# Substitutions in a nanobody against an Omnitrophota endonuclease

The target is an endonuclease from unclassified Candidatus Omnitrophota: MASWVVYIIEKRGHYYAGMTTDLPHRLRQHQVAVAKYAEAQPSRHAAAQRERQIKGWSRAKKERLWTAGGR

The starting nanobody, numbered sequentially along its chain, is: QVQLQESGGGLVQAGGSLRLSCAASAAIPPNGFVGWYRQAPGKERAAAAAAIGNTLVFAADSVKGRFTISRDNAKNTVYLQMNSLKPEDTAVYYCAAPGGYGDGYDYWGQGTQVTVSS

Predicted structure:
């Protein structure tokens, strides 16, 4: 099982992407209980690359991760 | 606005299984995050398991290999399958999901009691 997760949260109408090996703990640090989206990644390096990719996307493209499968 | 309602809780003997349901009043994002949380007597609510679609992205060490999540998007329903139940799994179980586009709210059910007798 991969230990790295890339996630998206929403705060004040904005999306923020991050990565972690302990999703519930990280969400508590952000003072949220639920993420908008999360996906497993096989390594820290893969997670970092995916996080950077997602951060570069428009709001609408990020939203497609949970509505239309992430394209 | 989405309303969530858990069902399927009850009394079960140790070693048994239960399947909890989380019915949503409207479509939830098909590839969105859904989490199951639990609150045991005298403790804070803690994450038990979470998934994207049918794929776990988190399971607490205490439930690994025993809990799985699946969903039926046509019925707007998410399931928590709990196997090999132990007395320490006794808790109120809640499902939670994020809101849709831009509404900013997380949605929680009111909870369903699971009691595991020894």
């Amino acid at each position: 099982m991969a230990s790295w997760v890339v996630y998206i949260i929403e705060k004040r109408g904005h999306y923020y992407a991050g990565m972690t090996t302990d999703l519930p703990h990280r969400l508590r640090q952000h003072q949220v209980a639920v993420a908008k989206y999360a996906e497993a990644q096989p390594s820290r390096h893969a997670a970092a690359q995916r996080e950077r990719q997602i951060k570069g996307w428009s709001r609408a493209k990020k939203e497609r991760l949970w509505t239309a499968g992430g394209r | 606005q989405v309303q969530l309602q858990e069902s399927g809780g009850g009394l079960v003997q140790a070693g048994g299984s239960l399947r909890l349901s989380c019915a949503a009043s409207a479509a939830i994002p098909p590839n969105g995050f859904v989490g199951w949380y639990r609150q045991a007597p005298g403790k804070e609510r803690a994450a038990a398991a979470a998934a994207i679609g049918n794929t776990l992205v988190f399971a607490a060490d205490s439930v690994k290999g025993r809990f799985t999540i699946s969903r039926d998007n046509a019925k707007n329903t998410v399931y928590l399958q709990m196997n090999s139940l132990k007395p320490e799994d006794t808790a109120v179980y809640y499902c939670a999901a994020p809101g849709g586009y831009g509404d900013g709210y997380d949605y929680w059910g009111q909870g369903t009691q699971v009691t595991v007798s020894s």

All structures here are computed, and every effect on binding is a prediction drawn from them rather than a measurement.

## Trial 1: G104→D

G104, in the binder's CDR3, only grazes target E10. What happens when it becomes aspartate?

Predicted binding is essentially unchanged, and the starting design remains the baseline. D104 hydrogen bonds to the backbone of target R12 but brings its negative charge close to E10, so the two effects may cancel. Binder V57 also picks up target E39.

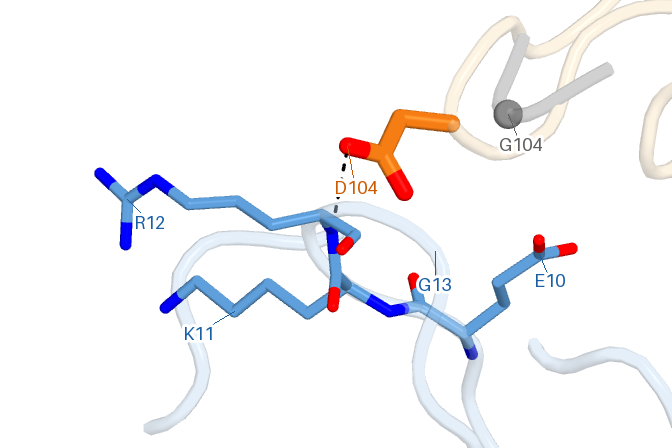
G104→D near target E10, K11, R12 and G13, with the old side chain gray, the new one orange and target residues blue. Here and below, any dashes link polar atoms that lie close in one sampled model; the description keeps to bonds found in a majority of the models.

## Trial 2: G102→W

G102 in CDR3 lightly brushes target E10, Y15 and R59. How does tryptophan fare here?

The variant ranks far lower and is dropped. It cannot be placed reliably on the target, so its contacts are unknown. The loop may need glycine's small size or backbone freedom.

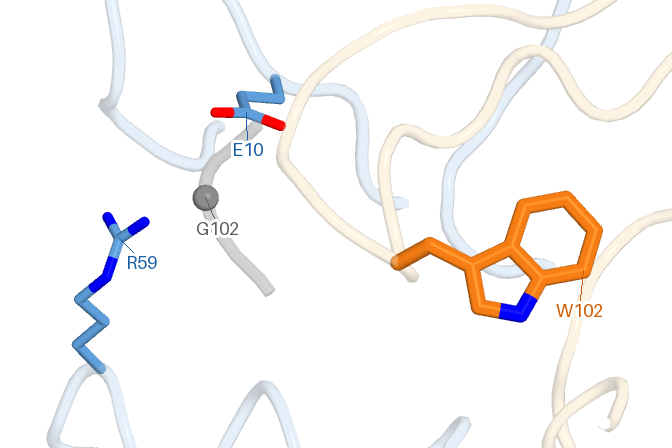
G102→W laid onto the baseline pose, with target E10 and R59.

## Trial 3: I52→L

In CDR2, I52 rests against target Y37 and A38. Does switching to its isomer, leucine, matter?

Predicted affinity decreases sharply, so isoleucine stays. No dependable binding geometry emerges to explain the loss. Since the two residues share size and hydrophobicity, side-chain shape is a plausible cause.

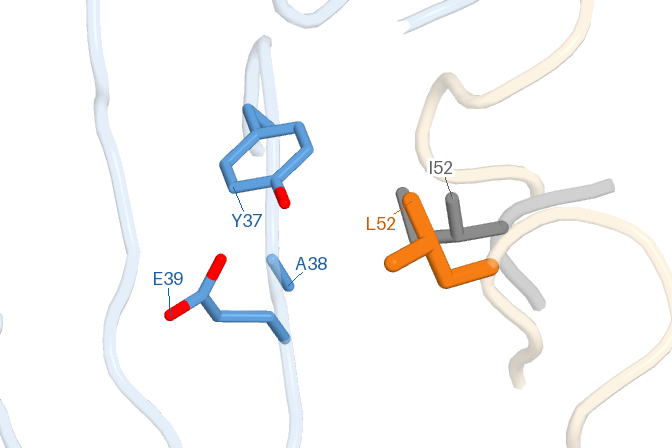
I52→L beside target Y37, A38 and E39.

## Trial 4: F33→Y and F58→Y

F33 in CDR1 lies against target V34 and A35, and its backbone hydrogen bonds to that of target K36. F58 in CDR2 touches target P24. What comes of adding a hydroxyl to both rings?

Predicted binding is stronger, and the pair enters the baseline. Y33 keeps the old contacts and reaches target L23, while Y58 stays on P24. The binder's framework Y37 also meets target V34. Fuller coverage of this hydrophobic patch may explain the gain, though neither substitution can be credited alone.

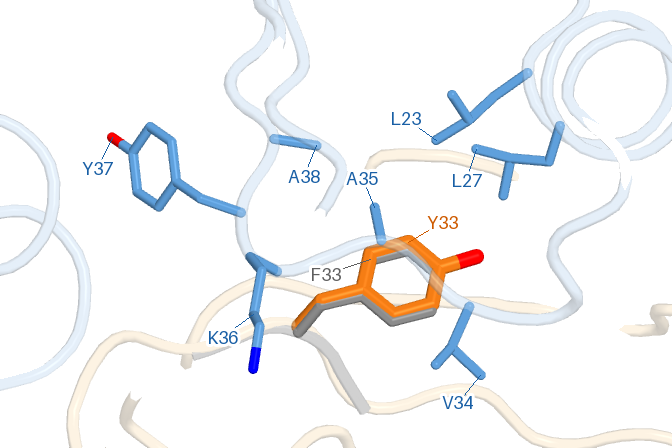
F33→Y among target L23, L27 and V34 through A38.

## Trial 5: V57→L and D106→L

V57 in CDR2 contacts target A38, and D106 in CDR3 contacts target V34. How does the design respond to leucine at both sites?

It ranks much lower, and both substitutions are discarded. The model finds no convincing arrangement of the complex. Leucine might crowd position 57 or remove a useful polar group at 106, but this trial cannot separate the two.

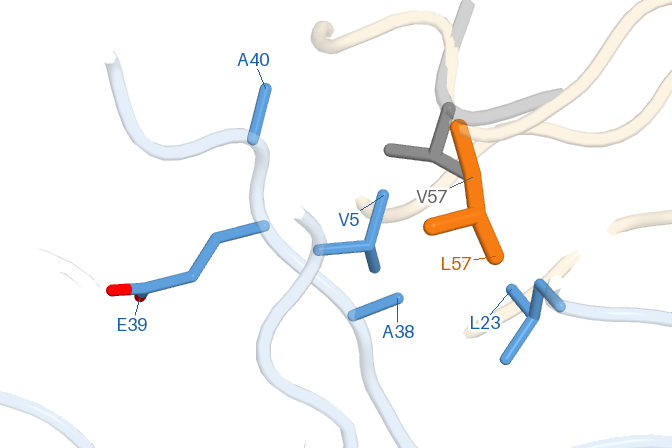
V57→L overlaid on the baseline pose, with target V5, L23, A38, E39 and A40.

## Trial 6: I52→F

Binder I52 still sits against target Y37 and A38. What does an aromatic ring do in its place?

Predicted affinity increases, and F52 is carried forward. It keeps both neighbors and extends to target W66, suggesting that the ring bridges the target's aromatic side chains.

Nearby, binder Y33 gains target A38, binder D106 gains target A33, and the backbone of binder D103 hydrogen bonds to target K36. In exchange, Y33 loses its backbone bond to K36, and binder N31 gives up its bond to target L65 and its packing against W66.

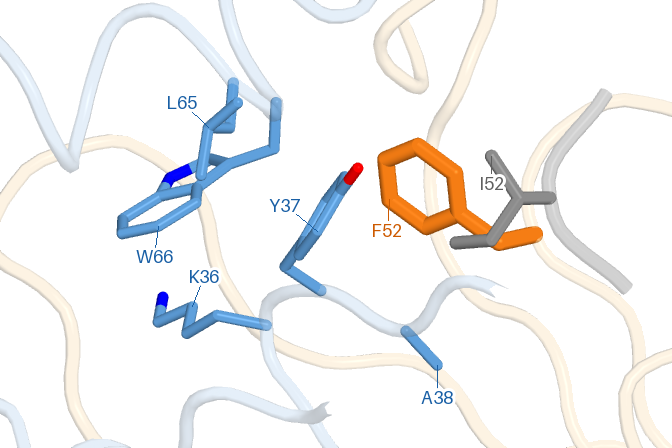
I52→F with target K36, Y37, A38, L65 and W66.

## Trial 7: F52→D and Y58→I

In CDR2, F52 touches target Y37, A38 and W66, while Y58 covers target P24. What follows when the rings become aspartate and isoleucine?

Predicted binding is far weaker, and the baseline stands. The nanobody docks differently, with D52 against target P24 and I58 against target Y37 and A38. One or both rings probably help set the earlier orientation.

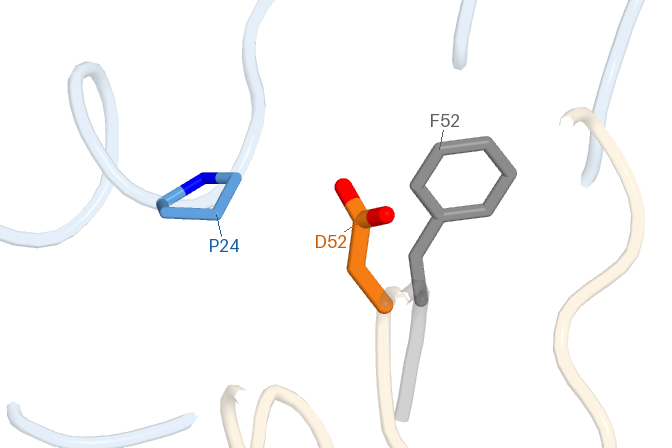
F52→D near target P24, with the old binder laid onto the new pose.

## Trial 8: G100→D

The backbone of G100 in CDR3 hydrogen bonds to target K36. How does an acidic side chain do beside that lysine?

The design ranks lower, so glycine is kept. D100 forms no salt bridge and scarcely reaches K36. The backbone bonds from binder positions 100 and 103 to K36 disappear, as does the packing of binder D106 against target A33. A new bond from binder G102 to target E10 apparently cannot compensate. Glycine likely permits the loop shape that holds the lysine.

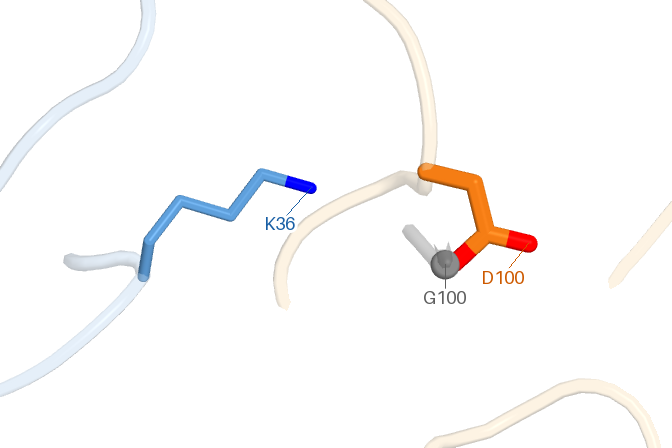
G100→D next to target K36.

## Trial 9: N31→D

N31 in CDR1 now lies against target G69. What is the effect of turning its amide into a carboxylate?

A large decrease in predicted affinity rules the substitution out. The complex is too uncertain for contacts to be read. Because the shape hardly changes, the added charge or the lost hydrogen bond donor may be responsible.

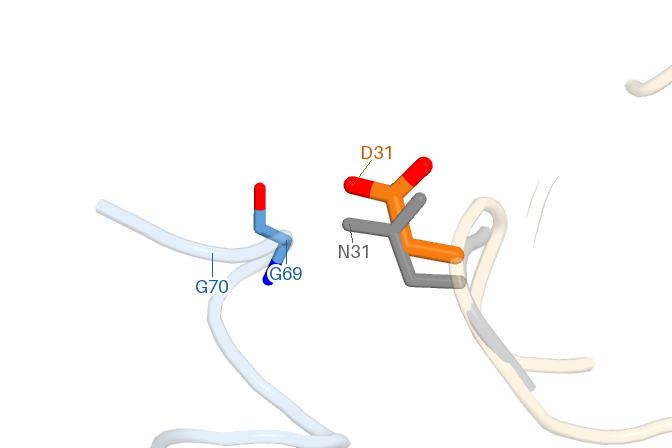
N31→D beside target G69 and G70.

## Trial 10: F52→D

Binder F52 spans target Y37, A38 and W66. How does aspartate fare there with binder Y58 left intact?

This variant also ranks far lower and is set aside, with no trustworthy docking. The substitution at 52 is therefore damaging by itself, probably because a short, charged group suits this largely nonpolar patch poorly.

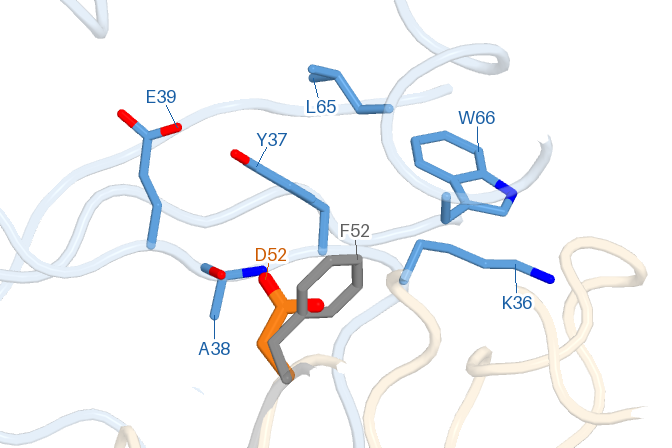
F52→D placed on the baseline pose, with target K36 through E39, L65 and W66.

## Trial 11: A97→L

A97 in CDR3 makes only glancing contact with target V34. Does a larger hydrophobic residue change anything?

Predicted affinity holds about level, and alanine stays. L97 still only skims V34, so its extra bulk seems to go unused. Elsewhere, binder Y101 gains target T67, while binder D103 loses its bond to target K36 and binder D106 its packing against target A33.

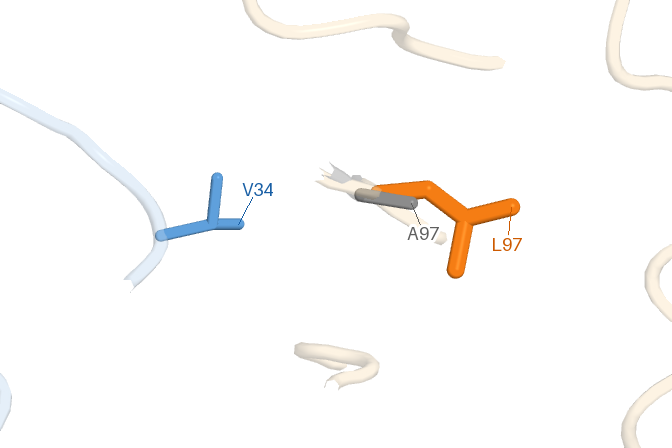
A97→L near target V34.

## Trial 12: Y101→K

Y101 in CDR3 leans on target E63. What results from trading the ring for lysine?

The variant ranks higher and becomes the baseline. K101 preserves the contact and adds a salt bridge to E63. With no other contacts changing, charge complementarity is the likely reason.

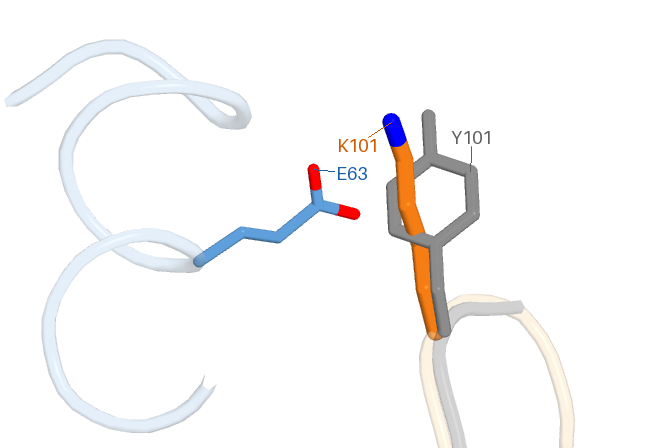
Y101→K beside target E63.

## Trial 13: Y58→R

Y58 in CDR2 sits against target P24. How does arginine compare?

Predicted binding becomes much weaker, so tyrosine is retained. The variant has no well-defined placement. Aromatic faces often stack well on proline, which may be why phenylalanine and tyrosine both serve here while a flexible, charged chain does not.

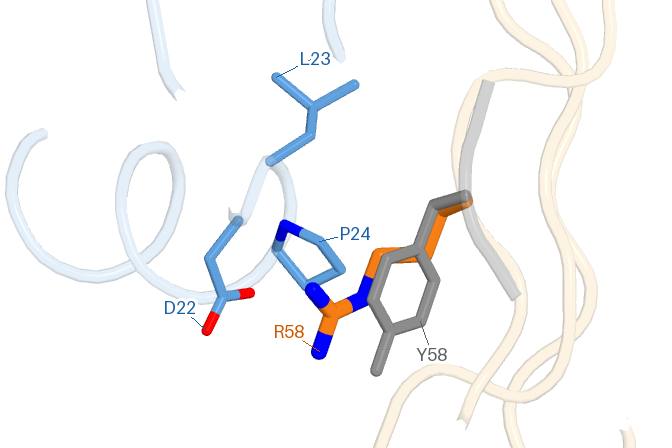
Y58→R superimposed on the baseline pose, with target D22, L23 and P24.

## Trial 14: F52→I

Binder F52 contacts target Y37, A38 and W66. With K101 now in the binder, what does restoring isoleucine do?

Predicted affinity decreases steeply, and F52 stays. I52 holds Y37 and A38 but falls short of W66. Binder P29, P30 and N31 regain contacts around target W66 and T67. However, binder Y33 leaves target A38, and binder G100 and D106 lose hydrogen bonds to target K36 and A33, respectively. The ring appears to support the fit well beyond its own neighbors.

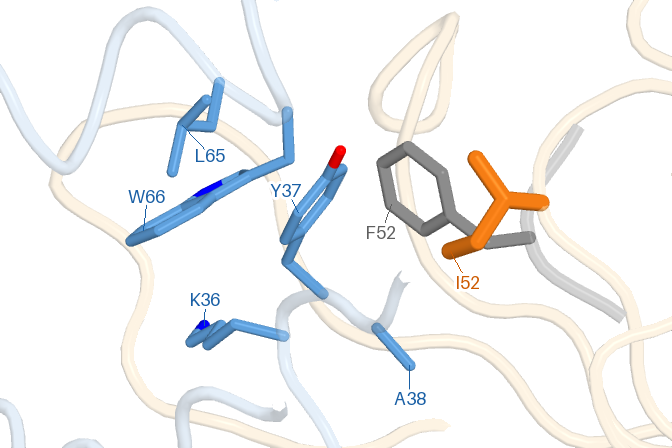
F52→I with target K36, Y37, A38, L65 and W66.

## Trial 15: N31→S

N31 in CDR1 touches target G69. What happens with the smaller, neutral serine?

The ranking barely moves, and the baseline keeps asparagine. S31 just brushes target W66 and G69, while binder D106 gains target V32. The amide thus seems dispensable, which points to charge as the trouble with N31→D.

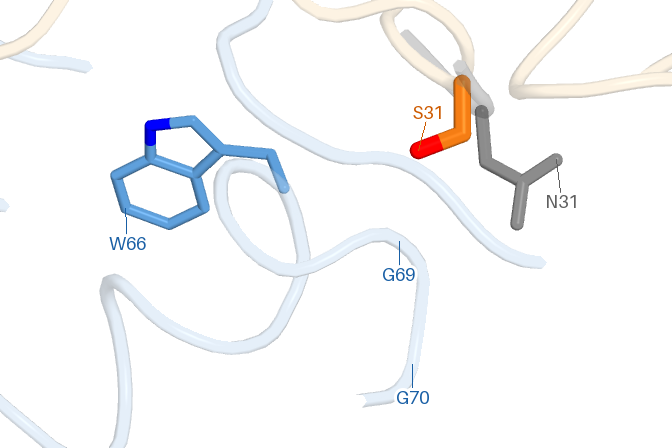
N31→S near target W66, G69 and G70.

## Trial 16: G104→D

G104 in CDR3 still makes only faint contact with target E10. How does aspartate fare on the present baseline?

This time predicted binding is stronger, and D104 is adopted. It again hydrogen bonds to the backbone of target R12, but now lies against E10 without the close approach of like charges. The backbone of binder G102 bonds to E10, and binder V57 and D106 gain target E39 and V32, respectively. The substitutions adopted since trial 1 may position the loop so that the R12 bond comes with less repulsion.

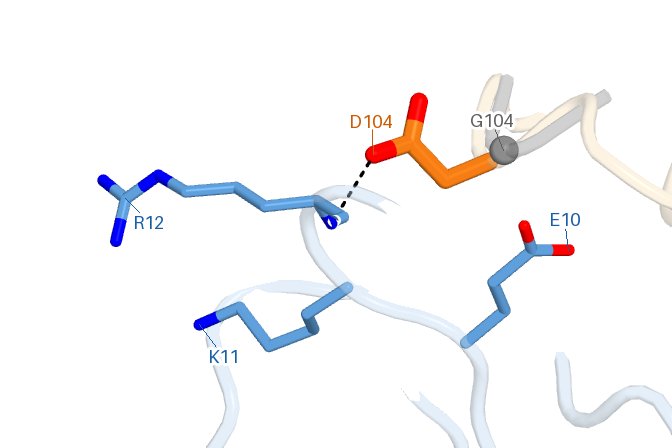
G104→D beside target E10, K11 and R12.

## Trial 17: Y33→R and V57→M

Y33 in CDR1 nestles against target L23, V34, A35 and A38, and V57 in CDR2 meets target A38 and E39. What do arginine and methionine do together?

The pair ranks far below the baseline and is rejected. No credible complex is modelled. Arginine may be ill suited to the nonpolar patch, or methionine too long for its site, but neither is tested alone.

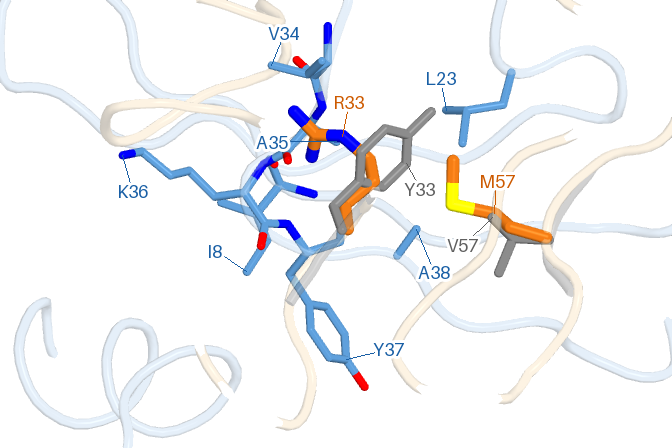
Y33→R and V57→M laid onto the baseline pose, with target I8, L23 and V34 through A38.

## Trial 18: D106→I

D106 in CDR3 touches target V32 and A33 and hydrogen bonds to the A33 backbone. How does isoleucine do among these nonpolar neighbors?

Predicted affinity is about the same, so aspartate remains. I106 lies against target V32 and V34, perhaps replacing the hydrogen bond with hydrophobic contact. Meanwhile, binder P98 leaves target A35, binder G102 loses its bond to target E10, and the charge of binder D104 comes close to E10. This tolerance casts suspicion on V57→L in trial 5, although leucine and isoleucine need not behave alike.

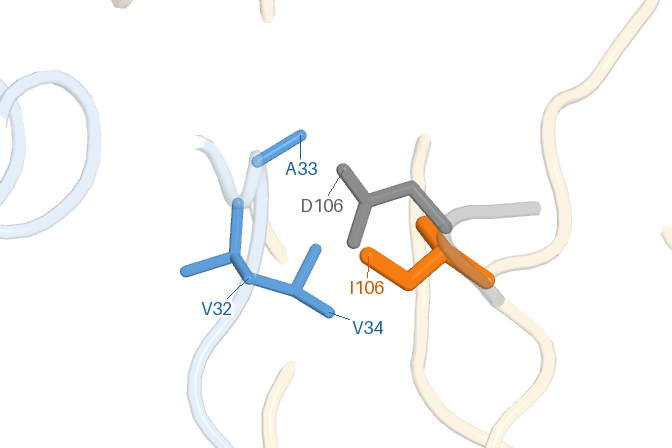
D106→I with target V32, A33 and V34.

## The design with F33→Y, I52→F, F58→Y, Y101→K and G104→D

The best design is the baseline from trial 16, which ranks far higher than the start and has a confidently predicted interface.

Its sequence is: QVQLQESGGGLVQAGGSLRLSCAASAAIPPNGYVGWYRQAPGKERAAAAAAFGNTLVYAADSVKGRFTISRDNAKNTVYLQMNSLKPEDTAVYYCAAPGGKGDDYDYWGQGTQVTVSS

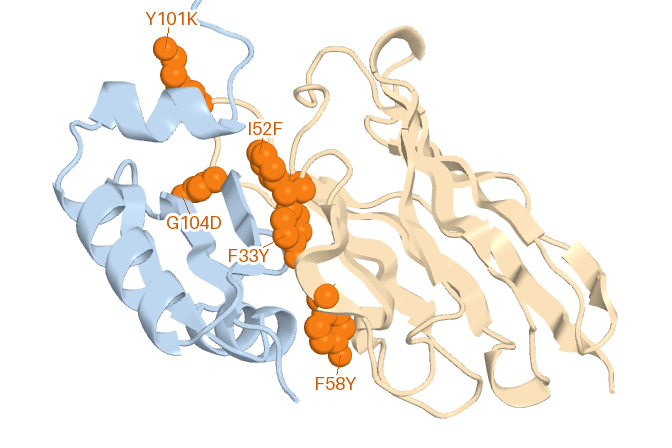
The whole final complex, with the target pale blue, the binder pale orange and side chains that differ from the start as orange spheres.

## What this target wants from a binder

The predictions favor aromatic side chains over the target's nonpolar patches. The clearest case is binder F52, which reaches target Y37 and W66. Binder Y33 covers target L23, V34, A35 and A38, and binder Y58 covers target P24, though these tyrosines show their benefit only as a pair. The binder's framework contributes too, with Y37 and W108 at target A33 and A47 at target P24.

In CDR3, the predictions favor a glycine-rich loop, with P98 against target V34 through K36, the backbones of G99, G100 and D103 bonding to K36, and that of G102 bonding to target E10. Lysine is preferred at 101, facing target E63, although the final model shows contact without the salt bridge. Aspartate at 104 bonds to the target R12 backbone, but helps only in the later design.

The predictions argue against aliphatic or acidic replacements for binder F52, arginine at 58, aspartate at 31 or 100, and tryptophan at 102. Enlarging binder V57 or placing arginine at 33 is suspect, but untested in isolation. Serine at 31, leucine at 97 and isoleucine at 106 are tolerated without improving predicted binding.